# A minibinder on the surface of YjcF

The minibinder studied here covers a patch of strands and loops on YjcF, a putative N-acetyltransferase from Bacillota. This surface mixes hydrophobic and aromatic side chains with many acidic ones, and the 63-residue binder meets it with helix 2, helix 3 and the adjoining loops. All structures and binding effects described here are predicted by computation, not measured at the bench.

Target sequence: MLEENNFITVKHYNSLCEEAKYIRTEVFMKEQGFKNEFDGWDNKVSHVVLFMDGKAAGTGRLLPGEKKSIFVIGRVAVLKKYRKLHLGSAIINELEKLAKTSGGLSIELSAQCTAQGFYENLGYVASGEPYLDEFCEHIHMEKQL

Starting binder sequence: REEDRLVAGLTVDELAEALRRHGFAAVPREWVEEQFPLFAARGYTLRRAMRSARYYLWRFYPQ

A model of the two together, with the target as the first chain:
Amino acid sequence: MLEENNFITVKHYNSLCEEAKYIRTEVFMKEQGFKNEFDGWDNKVSHVVLFMDGKAAGTGRLLPGEKKSIFVIGRVAVLKKYRKLHLGSAIINELEKLAKTSGGLSIELSAQCTAQGFYENLGYVASGEPYLDEFCEHIHMEKQL
Amino acid sequence: REEDRLVAGLTVDELAEALRRHGFAAVPREWVEEQFPLFAARGYTLRRAMRSARYYLWRFYPQ
Repeated sequence: MLEENNFITVKHYNSLCEEAKYIRTEVFMKEQGFKNEFDGWDNKVSHVVLFMDGKAAGTGRLLPGEKKSIFVIGRVAVLKKYRKLHLGSAIINELEKLAKTSGGLSIELSAQCTAQGFYENLGYVASGEPYLDEFCEHIHMEKQL
Repeated sequence: REEDRLVAGLTVDELAEALRRHGFAAVPREWVEEQFPLFAARGYTLRRAMRSARYYLWRFYPQ
């Protein structure tokens, strides 16, 4: 007899995987309208993908910062059907863990302004004025690990 | 002073030149042309436009 409990699993990748590409295409390009989603970091950095019952549900990436002690989180996305299940915070927690084990003391990120509250609830602090990435305003945020 | 000027008060050429003078010469002219109306419509100062330029360069010229 199969249980109805959902299984969440996480996979780590050292470059842009098909699952992360799919999720980011669906969320950032198709849903939100970004034109220049993929950039020069994608094939040089770590990505995580969260799976819900074997299906890719969310992703994020971890980039090096200006110093070895600083890492940058970006491209955090959860497919629409899997939202409201705390998968976004699970992605952030996983990337923070990876940063810590890699010698990180702090995280920086560029948050869409509409997501500022989400990151504040996770201990991030905004600074500076908003700035555009394409059509979308972003705010710089930081957290000490 | 210059950084507090509104982008809406500049031409696209003036914005491109100001960005060049402040160390953002590597942004493509096409980017400046695309972003100018968005900066102008949102009341951006040169300072905020430079912030966007810094983010663009970070994305497309990784180390």

Each mutant carries one swap in the binder and is compared with the baseline, the best design up to that point.

## Helix 2 against the target's Leu132 strand

Swapping Phe39 to Leu on helix 2 is predicted to be harmless but no improvement, so the baseline stands. Both side chains rest against the target's Leu132, which suggests that this hydrophobic contact does not require a ring. The binder's Gln35 and Tyr44 lose hydrogen bonds to the target backbone, at no evident cost.

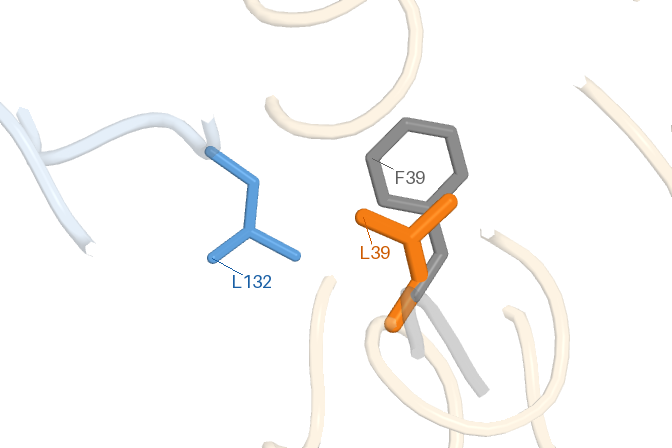
Phe39 to Leu beside target Leu132, with the old side chain in gray, the new one in orange and the target in blue. Throughout, dashed lines are the polar contacts of just the one model drawn; the text goes by what most predictions agree on, which may be fewer bonds.

Gln35 to Tyr, on the same helix, is predicted to be helpful and enters the baseline. Glutamine offers only a hydrogen bond to the backbone of the target's Glu134. Tyrosine keeps that bond and lies across target Leu132, Asp133 and Glu134, while the binder's Leu38 and Ser52 also settle against Leu132. The gain probably comes from burying more of this stretch without sacrificing the polar contact.

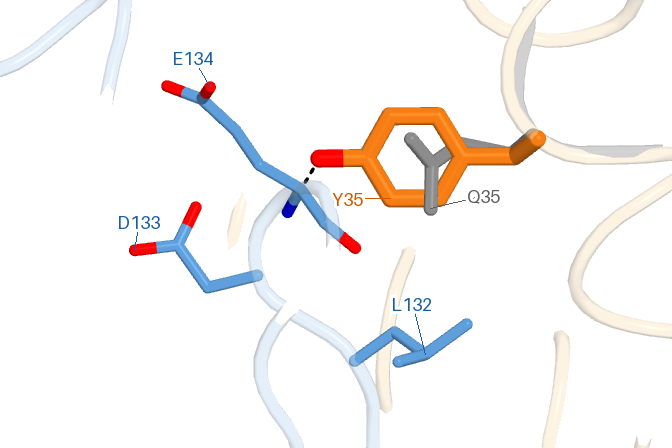
Gln35 to Tyr with target Leu132, Asp133 and Glu134.

One turn along, Leu38 to Ala is predicted to be harmful, and leucine stays. Alanine hardly reaches the target's Leu132, and the binder's Ser52 stops packing there too. A new salt bridge between binder Arg42 and target Glu137 apparently cannot make up for the thinner hydrophobic cover.

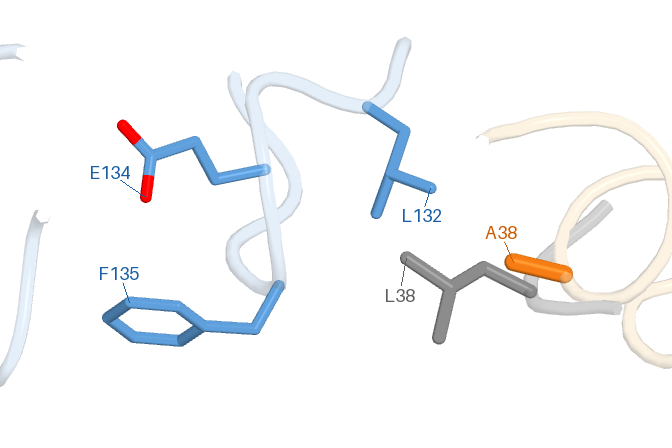
Leu38 to Ala near target Leu132, Glu134 and Phe135.

## Helix 3 and the surroundings of the target's Asp133

On helix 3, Arg51 to Glu is predicted to be very harmful. Arginine leans on the target's Tyr131 and hydrogen-bonds to the backbone of its Glu129, whereas the mutant cannot be placed reliably on the target. Repulsion between the new carboxylate and an acidic surface is a plausible cause.

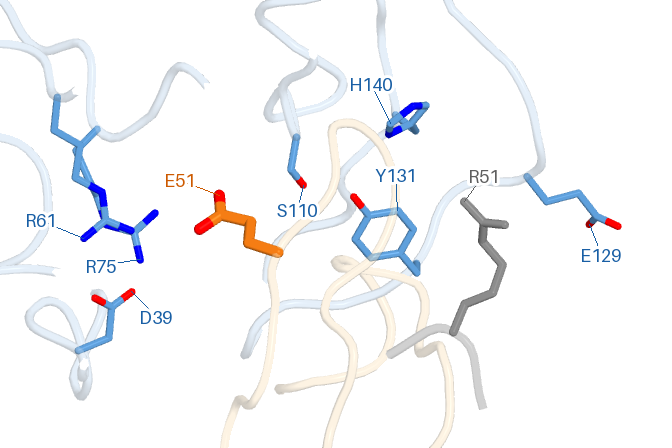
Arg51 to Glu overlaid on the baseline pose, with target residues including Glu129 and Tyr131.

The prediction for Trp58 to Leu, farther along helix 3, is also strongly harmful. The indole spans a hydrophobic cluster formed by the target's Trp41, Leu63 and Val72. With leucine no trustworthy arrangement of the complex emerges, perhaps because the smaller side chain cannot bridge the cluster.

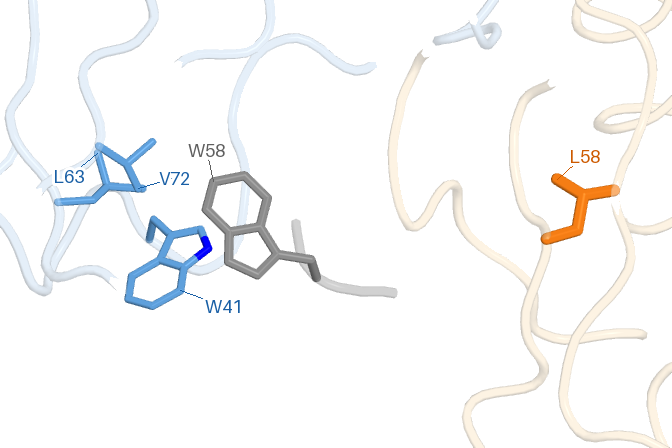
Trp58 to Leu overlaid on the baseline pose, with target Trp41, Leu63 and Val72.

Next door, Arg59 to Val is predicted to be severely harmful. Arginine forms salt bridges with the target's Asp39 and Asp133 and hydrogen bonds to the backbone of its Asn36 and Glu37. These seem to outweigh the nearby positive charge of target Arg75. Valine's short, nonpolar side chain can supply none of them, and the mutant's placement is uncertain.

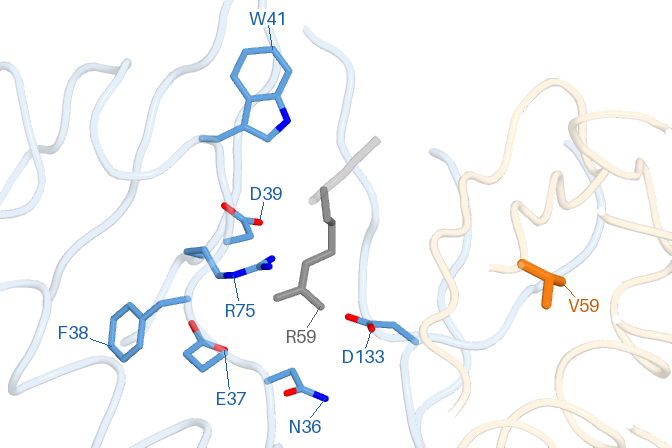
Arg59 to Val overlaid on the baseline pose, with target residues including Asn36, Glu37, Asp39, Arg75 and Asp133.

Back on helix 2, Tyr35 to Asn is predicted to be highly harmful. Tyrosine covers the target from Leu132 to Glu134, but the mutant yields no dependable model of the complex. Asparagine lacks the ring and is shorter than the original glutamine, so it may miss both the packing and the backbone hydrogen bond.

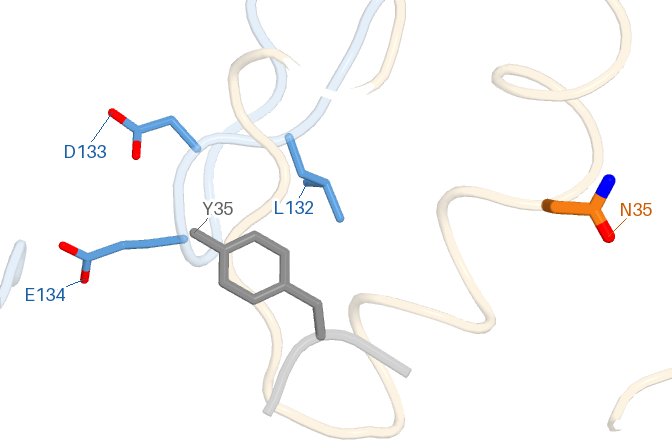
Tyr35 to Asn overlaid on the baseline pose, with target Leu132, Asp133 and Glu134.

Changing Tyr55 to Arg in helix 3 is predicted to be very harmful. Tyrosine sits against the target's Ser110, Tyr131 and Asp133. Arginine gains a salt bridge to Asp133, but leaves Ser110 and brings its charge close to target Arg75. Lost aromatic packing and repulsion may together exceed the value of the ion pair.

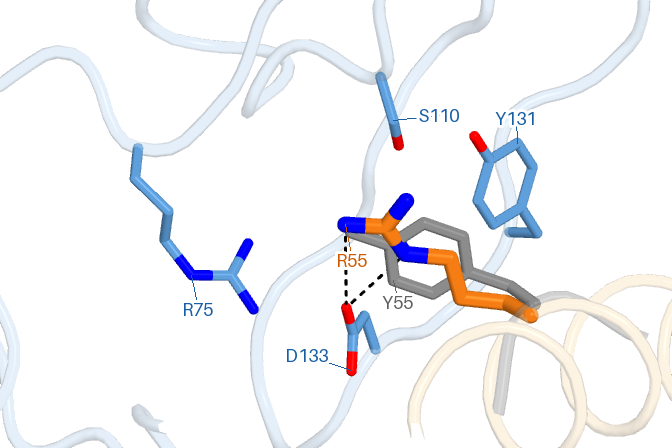
Tyr55 to Arg among target Arg75, Ser110, Tyr131 and Asp133.

At the end of helix 3, Phe60 to Asp is predicted to be strongly harmful, leaving Tyr35 as the baseline's only change so far. Phenylalanine rests on the target's Asp39, while aspartate finds no lasting partner, possibly because the two acids repel. The binder shifts, and its Arg59 loses the salt bridge to target Asp39 and the hydrogen bonds to Asn36 and Glu37.

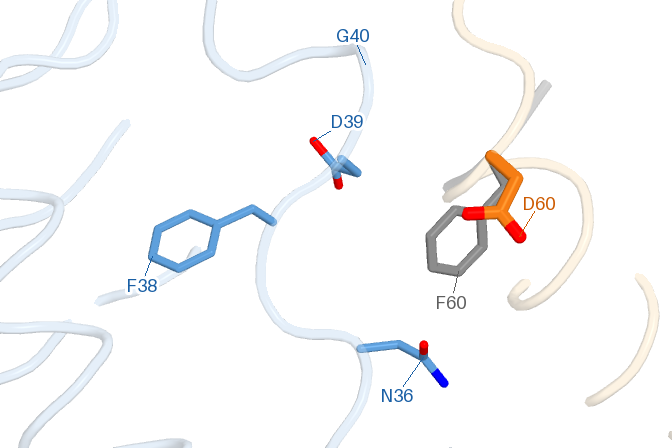
Phe60 to Asp with target Asn36, Phe38, Asp39 and Gly40.

## The two flanks of the interface

Arg42 to Lys, on helix 2, is predicted to be helpful and is carried forward. Lysine stays against the target's Leu132, trading a hydrogen bond to the backbone of its Phe135 for packing on its Glu137. Meanwhile, the salt bridge to target Glu129 passes from binder Arg48 to Arg47. The contacts do not reveal which change matters most.

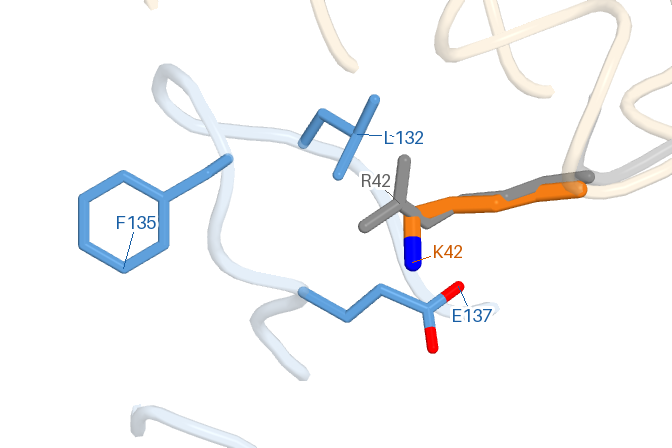
Arg42 to Lys with target Leu132, Phe135 and Glu137.

On the opposite flank, Phe60 to Ser is predicted to be severely harmful. Contact with the target's Asp39 gives way to hydrogen bonds with the backbone of its Arg75 and Val76, but these belong to a different binding pose. Since a neutral replacement also moves the binder, the phenyl ring itself probably helps to seat helix 3.

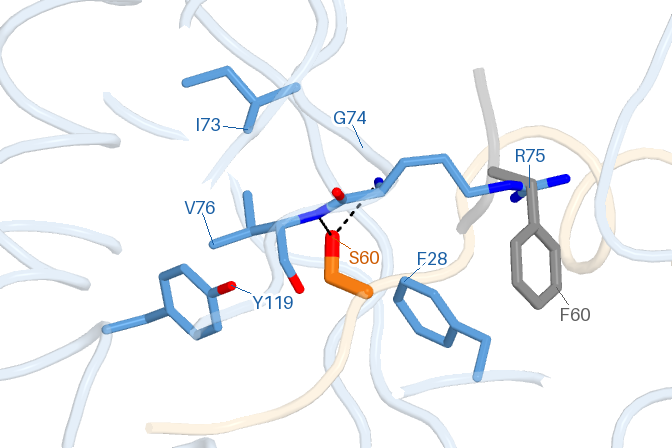
Phe60 to Ser with the earlier binder overlaid on the new pose, near target residues including Arg75 and Val76.

For Leu38 to Phe on helix 2, the predicted effect is very harmful. The ring keeps leucine's contact with the target's Leu132 and extends to its Glu134 and Phe135, while the salt bridge to target Glu129 reverts from binder Arg47 to Arg48. The added contacts do not explain the loss, although the alanine and phenylalanine mutants together suggest a narrow size preference.

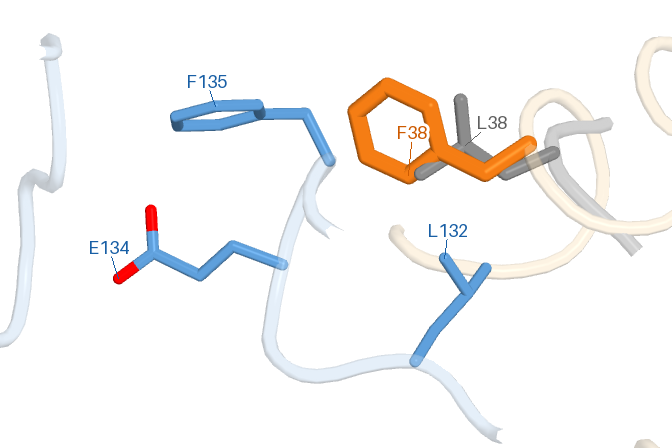
Leu38 to Phe near target Leu132, Glu134 and Phe135.

## Around the target's Tyr131 and Trp41

Tyr55 to Asn, on helix 3, is predicted to be highly harmful. Asparagine still touches the target's Tyr131 and hydrogen-bonds to its Asp133, but no longer reaches its Ser110. As with arginine, a polar link seems a poor substitute for a broad ring.

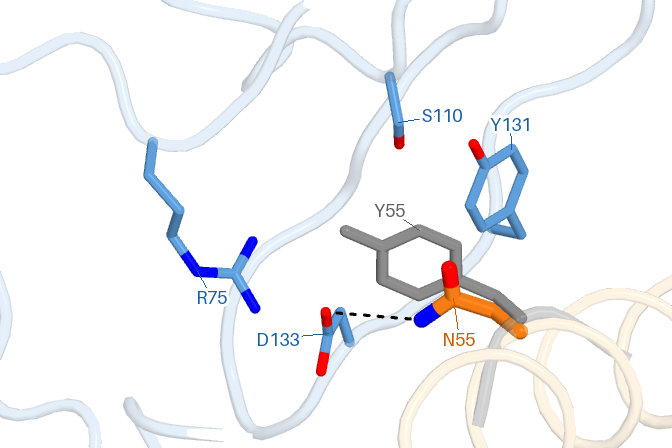
Tyr55 to Asn among target Arg75, Ser110, Tyr131 and Asp133.

In the loop between helices 2 and 3, Tyr44 to Gln is predicted to be strongly harmful. Tyrosine nestles against the target's Tyr131, Leu132 and Glu137 and hydrogen-bonds to that glutamate. The mutant has no convincing docked position, which suggests that hydrogen-bonding capacity without the ring is insufficient.

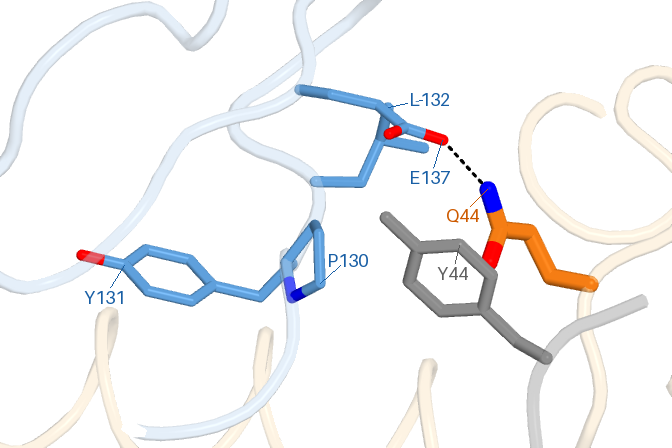
Tyr44 to Gln with target Pro130, Tyr131, Leu132 and Glu137.

Early in helix 3, Arg48 to Gln is predicted to be helpful and joins the baseline. Glutamine keeps the packing on the target's Glu129 and the hydrogen bond to the backbone of its Pro130, but gives up a salt bridge to its Glu137. Binder Tyr44 now reaches target Pro130, and binder Arg51 exchanges its hydrogen bond to target Glu129 for one to Tyr131. The smaller side chain may let these neighbours fit more closely.

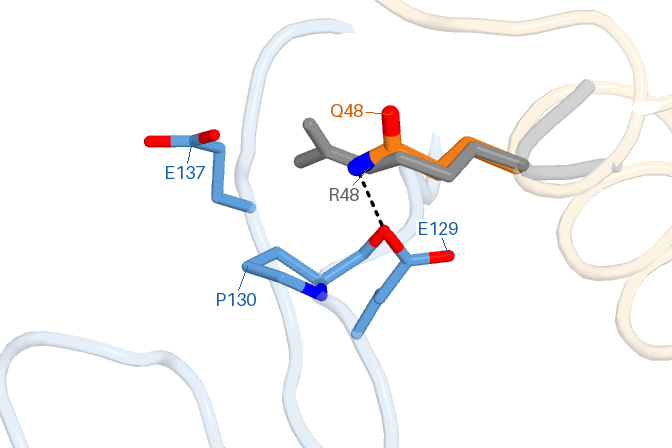
Arg48 to Gln with target Glu129, Pro130 and Glu137.

Near the other end of that helix, Trp58 to Phe is predicted to be harmful, so tryptophan is retained. Phenylalanine preserves the contacts with the target's Trp41 and Leu63 but falls short of its Val72. The penalty is milder than leucine's against an earlier baseline, consistent with a preference for a large aromatic surface.

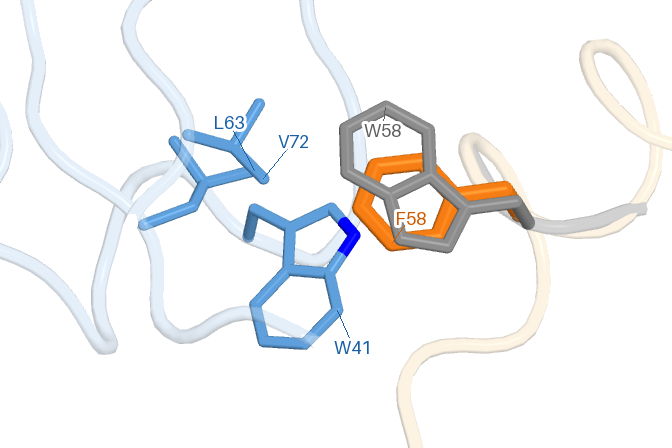
Trp58 to Phe with target Trp41, Leu63 and Val72.

## The interface as a whole

The best design combines Gln35 to Tyr, Arg42 to Lys and Arg48 to Gln, and is predicted to be far better than the starting binder.

Final binder sequence: REEDRLVAGLTVDELAEALRRHGFAAVPREWVEEYFPLFAAKGYTLRQAMRSARYYLWRFYPQ

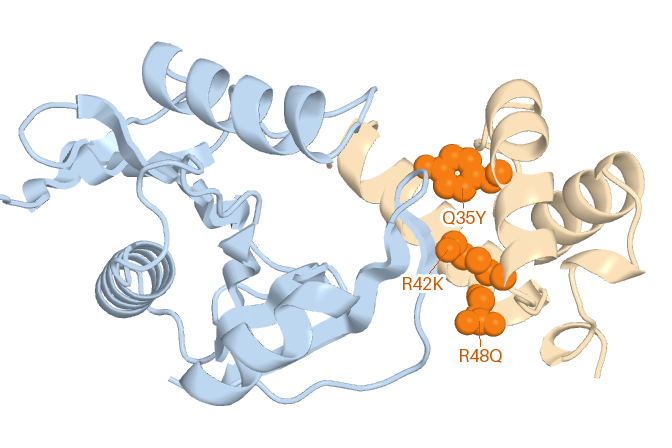
The final complex, with the target in pale blue, the binder in pale orange and the side chains that differ from the start as orange spheres.

The predictions favor a binder that surrounds the target's Leu132 with well-fitted side chains: tyrosines at 35 and 44 that both pack and hydrogen-bond, leucine at 38, and either phenylalanine or leucine at 39. Nearby, lysine at 42 and glutamine at 48 are preferred to arginine. Along the rest of helix 3, they favor Arg51 and Tyr55 on target Tyr131, Trp58 across the hydrophobic cluster, Arg59 between target Asp39 and Asp133, and Phe60 at the helix end.

The same predictions argue against acids at binder positions 51 and 60, a short nonpolar residue at 59, a much smaller or larger one at 38, shrinking Trp58, or removing the rings at 35, 44, 55 and 60. Acidic as this surface is, an added salt bridge is not expected to repay the loss of close packing.